# A nanobody against a Rhodanobacteraceae DUF4431 protein

The target was a DUF4431 domain-containing protein from Rhodanobacteraceae. The site combined a helical patch bearing aromatic side chains with neighbouring strands and loops carrying acidic ones.

Target sequence: MKTLALTASFVWLMSVPLTASAGTMKGEPKVISTDVCSVLKTPETFVNQVIRLRGLVYLGEDHMNISDKACPGQGIELVIKSDPVFKQKDVHHFYVQMNHQGRKGIATITGLFQSDPSPLTPYVLNIQHVKDVAPRK

Starting nanobody: EVQLVESGGGVVQPGRSLRLSCAASGFPIMLYTLHWVRQAPGKGLEWIGNISITGITKYNPSLKSLVTISRDDSTNTLYLQMNSLRAEDTAIYYCARSGQRGSAIGYWGKGTLVTVSS

In silico complex, binder last:
Amino acid sequence: MKTLALTASFVWLMSVPLTASAGTMKGEPKVISTDVCSVLKTPETFVNQVIRLRGLVYLGEDHMNISDKACPGQGIELVIKSDPVFKQKDVHHFYVQMNHQGRKGIATITGLFQSDPSPLTPYVLNIQHVKDVAPRK
Amino acid sequence: EVQLVESGGGVVQPGRSLRLSCAASGFPIMLYTLHWVRQAPGKGLEWIGNISITGITKYNPSLKSLVTISRDDSTNTLYLQMNSLRAEDTAIYYCARSGQRGSAIGYWGKGTLVTVSS
Repeated sequence: MKTLALTASFVWLMSVPLTASAGTMKGEPKVISTDVCSVLKTPETFVNQVIRLRGLVYLGEDHMNISDKACPGQGIELVIKSDPVFKQKDVHHFYVQMNHQGRKGIATITGLFQSDPSPLTPYVLNIQHVKDVAPRK
Repeated sequence: EVQLVESGGGVVQPGRSLRLSCAASGFPIMLYTLHWVRQAPGKGLEWIGNISITGITKYNPSLKSLVTISRDDSTNTLYLQMNSLRAEDTAIYYCARSGQRGSAIGYWGKGTLVTVSS
């Protein structure tokens, strides 16, 4: 005998206009300030986090990376995955400057650290912002 | 979305020069390696050369003295300059894009026909 509880509860719930407003999810993701060497030591702990770090950026023929002389090696591969981000003045200006002015520069990069395997490296830093650019002659 | 549209093909006399264009849309060309490839009638694909994200060009050694690849980042356009054209240069000419991080070619244009004929 299963005929009594369904209709009253359901109708009651439908008439309460508790708007979850279109949610202002307050929440810019936290930006973790770190450095190239710390990320390279335990990269898995930074995956899917927005990080900020400063280092030497090199623009090669088909890749870009950020490195730190304190931990010699290839550094962290940088990518610009979206057209809106490339069109931001800070990112666009930096990339154009790198292309025209010696392919090396020091910068502070904020971006999403992601697992994204390639022949060179299993991780990328997907650029969101660039600041404090200093040229390298 | 991602598109590559070649133009500038047509019938041209032997010994003349021709510049082909590739208009790119849906991506900024300075973020990707771009290639020119051709296919003569009844033949396989022949790689002509590429231009890297830093503007460094590489060429098929057999064509190196005959072609020049360039790009204009402000118009998002890739170019192929061809000189001293001969009948064996008759082909469909394609522009193509590699992915970021040195990946294989993933996008092709539809091609433009160049016919070298008296």

Numbering is sequential along each chain and follows no antibody scheme. All structures and binding effects were computed rather than measured.

## CDR3 and CDR1 at the acidic loop and aromatic patch

The first trial, G102S, replaced a CDR3 glycine that only grazed target Asp62. The prediction was a probably neutral change, and the parent sequence, meaning the best design so far, was kept. Ser102 found no lasting partner, and binder Arg101 lost its backbone hydrogen bond to target Asp62, which suggested that this bond mattered little.

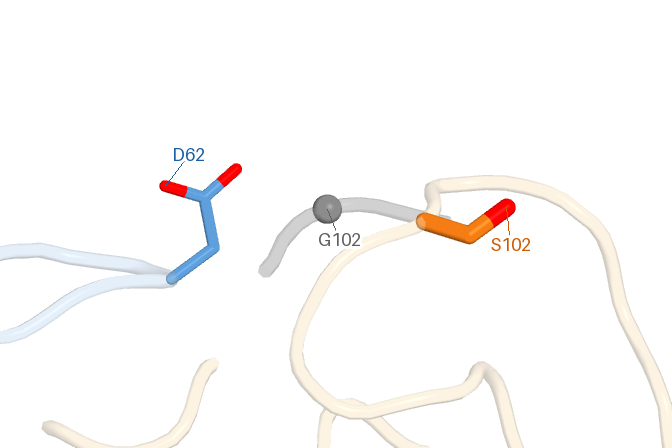
G102S beside target Asp62, with the old residue in gray, the new in orange and the target in blue. In every panel, a dashed line is a polar contact in that particular model; the description keeps to bonds found in a majority of the models.

L31W enlarged a CDR1 leucine nestled against target Ile80, Phe86 and Tyr95. In this binder it was a large setback for predicted binding. No reliable pose emerged, so I could only infer that the indole was too bulky for the space leucine filled.

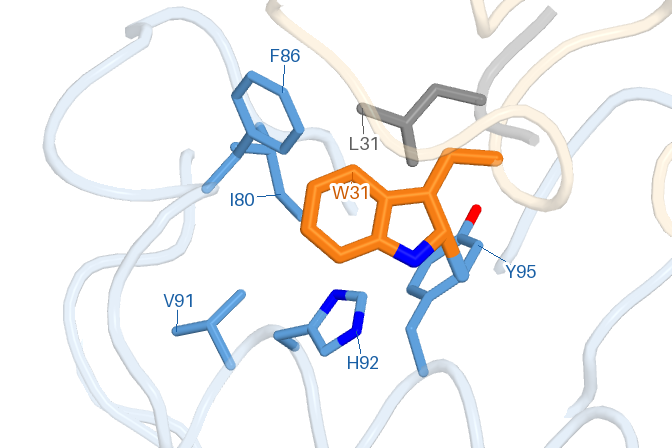
L31W among target Ile80, Phe86, His92 and Tyr95.

## CDR2 along the Glu61 loop, and CDR1 along the helices

T54I/I56T changed CDR2, where Thr54 lay against target Leu59 and Arg103, and Ile56 against target Glu61. The pair amounted to a predicted upgrade and was carried forward. Ile54 kept the old contacts and added target Gly60 and Glu61, while Thr56 only brushed Glu61. Broader packing or a more polar neighbour for the carboxylate may have helped, but neither replacement was tested alone.

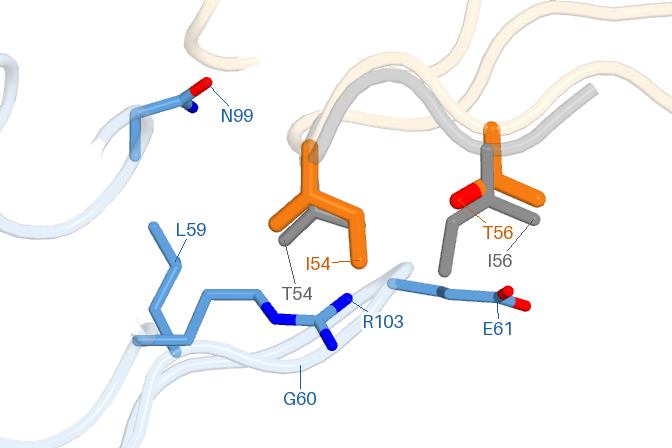
T54I/I56T with target Leu59, Gly60, Glu61 and Arg103.

L31W was then tried on the new parent sequence, whose Leu31 still met target Ile80, Phe86 and Tyr95. Predicted affinity was severely compromised. Again there was no trustworthy pose, consistent with a size limit that the CDR2 changes had not relieved.

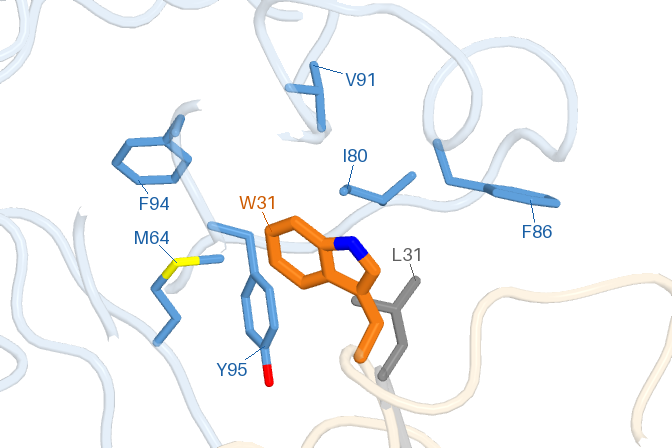
L31W with target Met64, Ile80, Phe86, Phe94 and Tyr95.

P28S replaced a CDR1 proline resting on target Phe86. With this replacement, predicted binding improved, and serine joined the parent sequence. Ser28 still touched Phe86 and hydrogen-bonded to target Asp83 through both backbone and side chain. Proline has neither an amide hydrogen nor a hydroxyl to offer a carboxylate, which probably explained the gain. Binder Arg101 lost its backbone bond to target Asp62 here too.

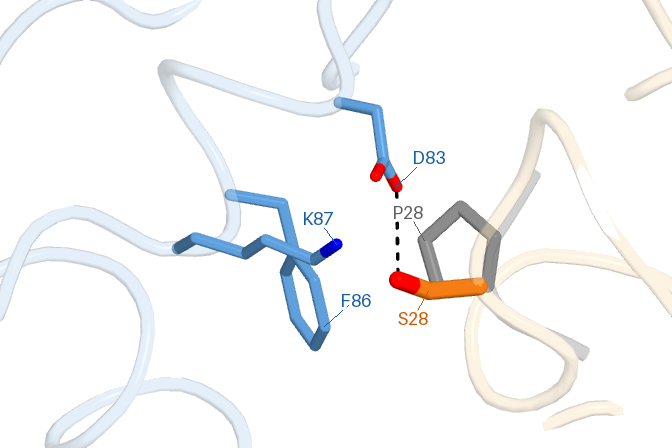
P28S beside target Asp83, Phe86 and Lys87.

I53Q altered a CDR2 isoleucine that contacted target Leu59, Glu61 and Asp62 and shared a backbone-to-backbone hydrogen bond with Glu61. As modelled, it probably did not alter affinity, and isoleucine stayed. Gln53 kept that bond and the Leu59 and Glu61 packing, and added hydrogen bonds to target Tyr95, Asn99 and the backbone of Gly60 and His63. These may only have repaid the cost of stripping water from an amide.

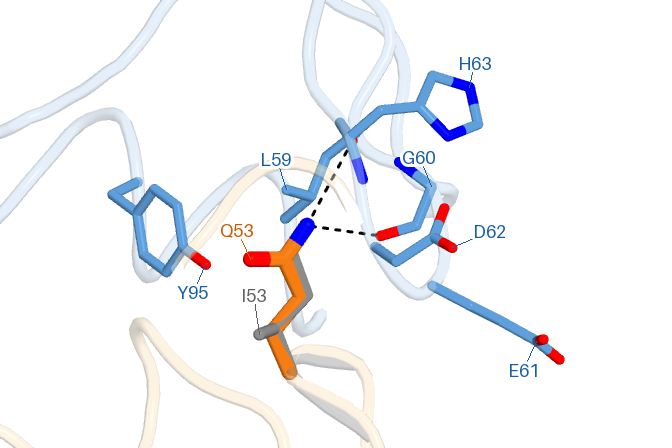
I53Q with target Leu59, Gly60, Glu61, His63 and Tyr95.

I53P replaced the same isoleucine, with its packing and backbone bond along the target's Glu61 loop. The result was predicted to be a far worse binder. Pro53 lost those contacts and made only a backbone hydrogen bond to target Asn99, while binder Met30 lost its contact with that asparagine. Proline cannot donate a backbone hydrogen bond, which likely undid the pairing with Glu61.

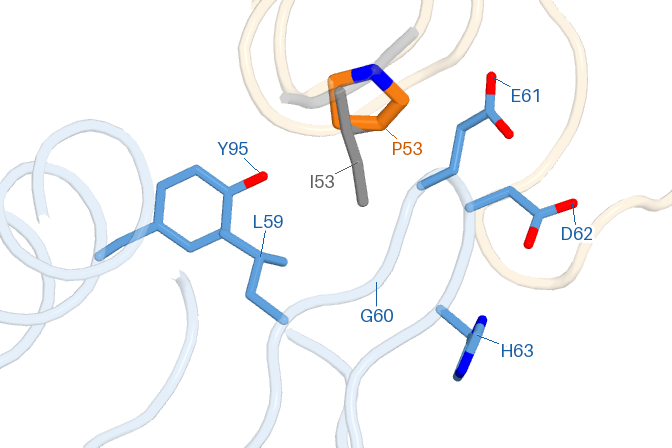
I53P with target Leu59, Glu61, Asp62 and Tyr95.

## The target's carboxylates

R101K changed a CDR3 arginine that lay against target Glu77, Val79 and Val124, formed salt bridges with Glu77 and Asp116, and hydrogen-bonded to Asp116, Ser118 and Thr121. It was a neutral change for computed binding and was not adopted. Lys101 preserved all of this except the Glu77 salt bridge, and binder Gln100 gained contact with target Val79. A long, positive side chain seemed sufficient.

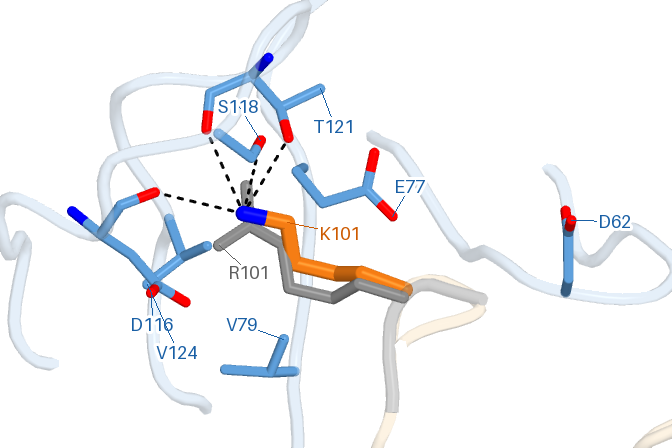
R101K among target Glu77, Val79, Asp116, Ser118, Thr121 and Val124.

K58E reversed the charge of a CDR2 lysine that formed a salt bridge with target Glu61. This was a major downgrade to predicted binding. Glu58 held no stable contact, presumably because attraction had given way to repulsion between carboxylates.

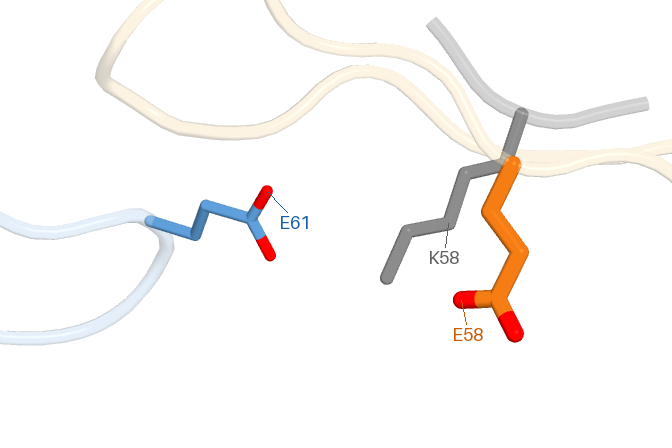
K58E and target Glu61.

S28M replaced the CDR1 serine that hydrogen-bonded to target Asp83 and touched Phe86. The expected affinity was badly compromised. Met28 leaned on both residues but made no hydrogen bond to Asp83, suggesting that nonpolar bulk could not stand in for the polar interaction.

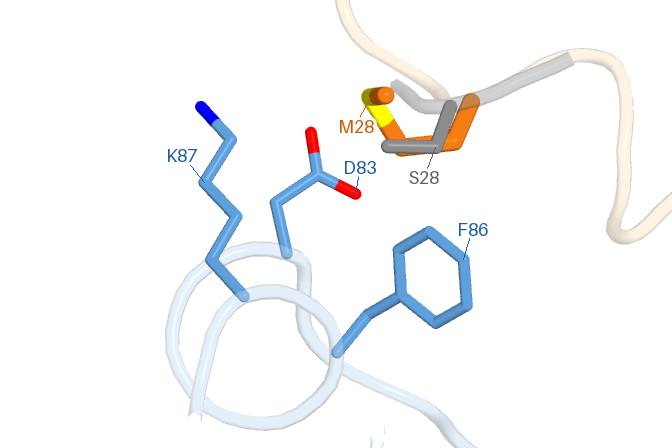
S28M beside target Asp83, Phe86 and Lys87.

S103R replaced a CDR3 serine that had no persistent contact with the target. Predicted binding improved, and the arginine was carried forward. Binder Arg103 formed a salt bridge with target Asp116 and a hydrogen bond to the backbone of Pro117. Nearby, binder Gln100 settled against target Val79, and binder Arg101 against target Ser118. Arginine's reach and charge apparently put an idle position to work.

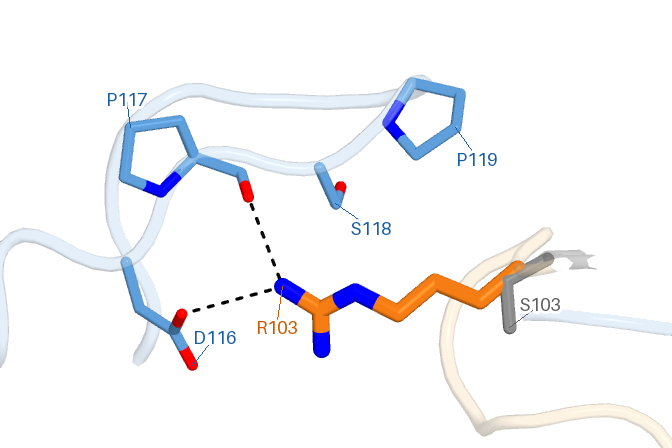
S103R beside target Asp116, Pro117, Ser118 and Pro119.

## Around target Glu61, Phe86 and Pro119

I53H put a ring in place of the CDR2 isoleucine that lay on target Leu59, Glu61 and Asp62, its backbone bonded to Glu61 and Asn99. By the prediction, it probably lowered affinity sharply. His53 hydrogen-bonded to target Tyr95 and the backbone of Gly60 and Glu61, but lost its own backbone bonds, and binder Met30, Gln100 and Arg101 lost packing. Glutamine had kept the backbone pairing with Glu61, whereas proline and histidine had not, so that pairing looked like the deciding feature.

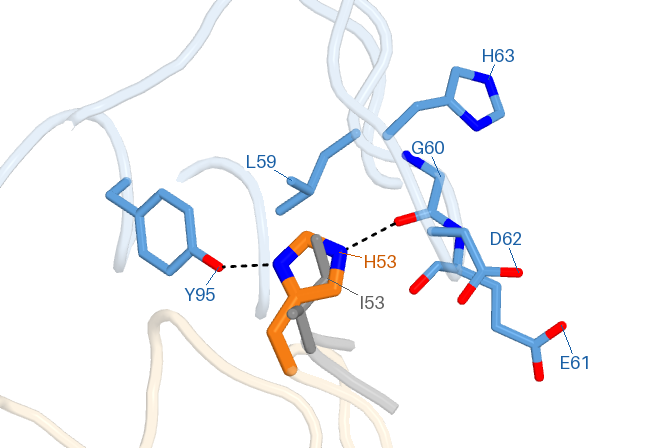
I53H with target Leu59, Gly60, Glu61 and Tyr95.

S28N/S52Y changed both the CDR1 serine at target Asp83 and Phe86 and a CDR2 serine touching target Glu61. The prediction was a much worse binder. Asn28 retained only Phe86 and Tyr52 still touched Glu61, while binder Lys58 lost its salt bridge and Gln100 its contact with target Val79. Losing the Asp83 bonds or the salt bridge could have been responsible, and the two replacements could not be separated.

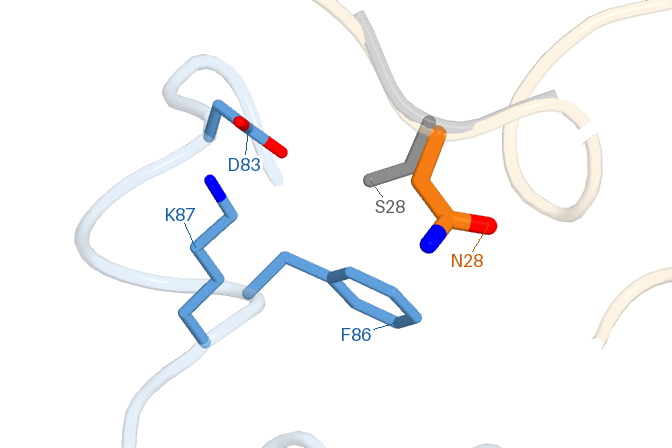
S28N beside target Asp83, Phe86 and Lys87.

G102R revisited the CDR3 glycine, which now skimmed target Asp62 and Pro119. It was neutral for predicted binding, so glycine remained. Arg102 lay against target Asp62, Pro119 and Leu120 and formed a salt bridge with Asp62. The cost of ordering and desolvating a long side chain may have cancelled the benefit.

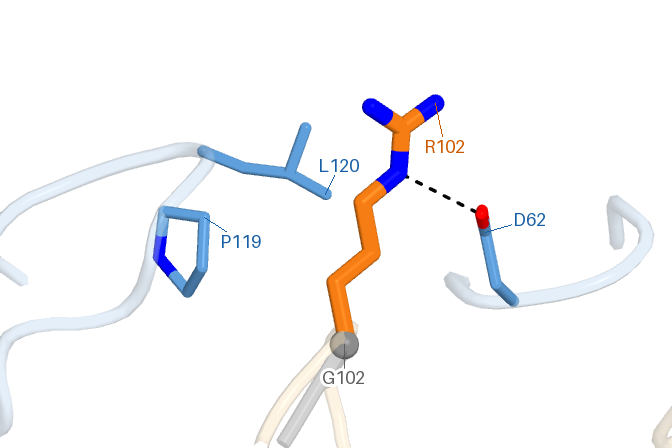
G102R with target Asp62, Pro119 and Leu120.

I54L moved the branch point of the CDR2 side chain that covered target Leu59, Gly60, Glu61 and Arg103. It proved a large downgrade to modelled binding. Leu54 touched the same residues, so its own contacts did not explain the result. Binder Ser52 gained a hydrogen bond to target Glu61, but binder Lys58 lost its salt bridge there and Gln100 its packing against target Val79, hinting at an indirect effect.

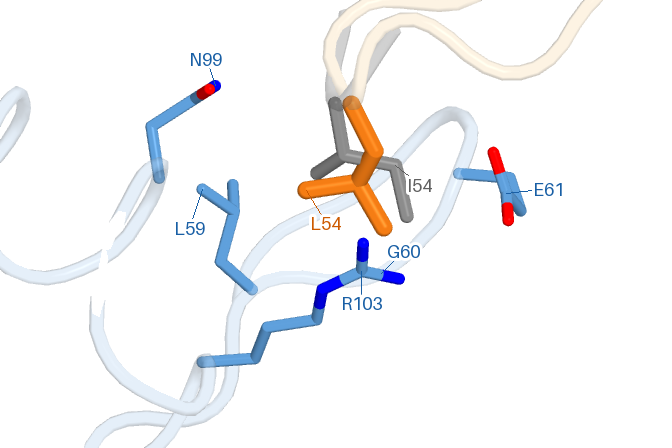
I54L with target Leu59, Gly60, Glu61 and Arg103.

R103L replaced the binder's CDR3 arginine that engaged target Asp116 and the Pro117 backbone. Predicted affinity was compromised. Leu103 made only glancing contact with target Pro119, and the packing that binder Gln100 and Arg101 had gained with S103R disappeared. This supported the idea that the position contributed through charge and reach.

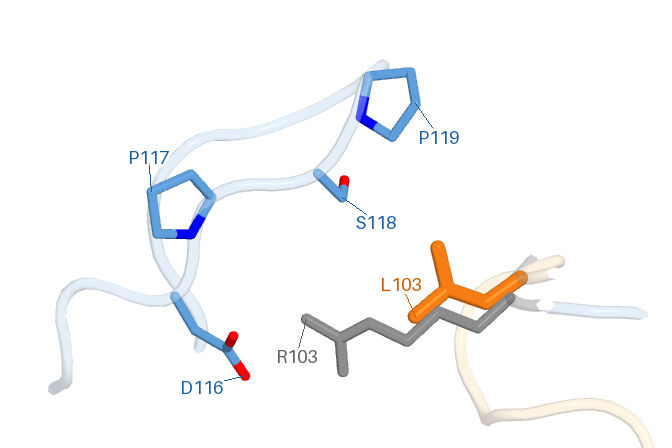
R103L beside target Asp116, Pro117, Ser118 and Pro119.

## The whole interface

The best design carried P28S/T54I/I56T/S103R. It was predicted to bind far better than the starting nanobody, and its interface was modelled with confidence.

Final sequence: EVQLVESGGGVVQPGRSLRLSCAASGFSIMLYTLHWVRQAPGKGLEWIGNISIIGTTKYNPSLKSLVTISRDDSTNTLYLQMNSLRAEDTAIYYCARSGQRGRAIGYWGKGTLVTVSS

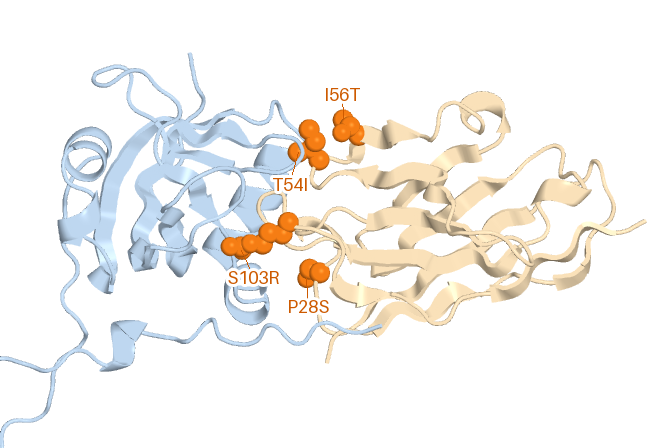
The final complex, with the target pale blue, the binder pale orange and the side chains changed from the start as orange spheres.

In CDR1, the predictions favored a small hydrogen-bonding serine at position 28 for target Asp83, and leucine at 31 against the aromatic patch. Binder Met30 also lay in that patch but was never varied. In CDR2, they favored isoleucine or glutamine at 53, preserving the backbone pairing with target Glu61, together with the Ile54 and Thr56 pair and a positive Lys58 for the same glutamate. In CDR3, they favored long, positive side chains facing target Asp116, arginine or lysine at 101 and arginine at 103, while position 102 was indifferent to the replacements tried.

The choices to avoid in the binder, by these predictions, were tryptophan at 31, methionine at 28, the S28N/S52Y combination, proline or histidine at 53, leucine at 54 or 103, and a negative charge at 58.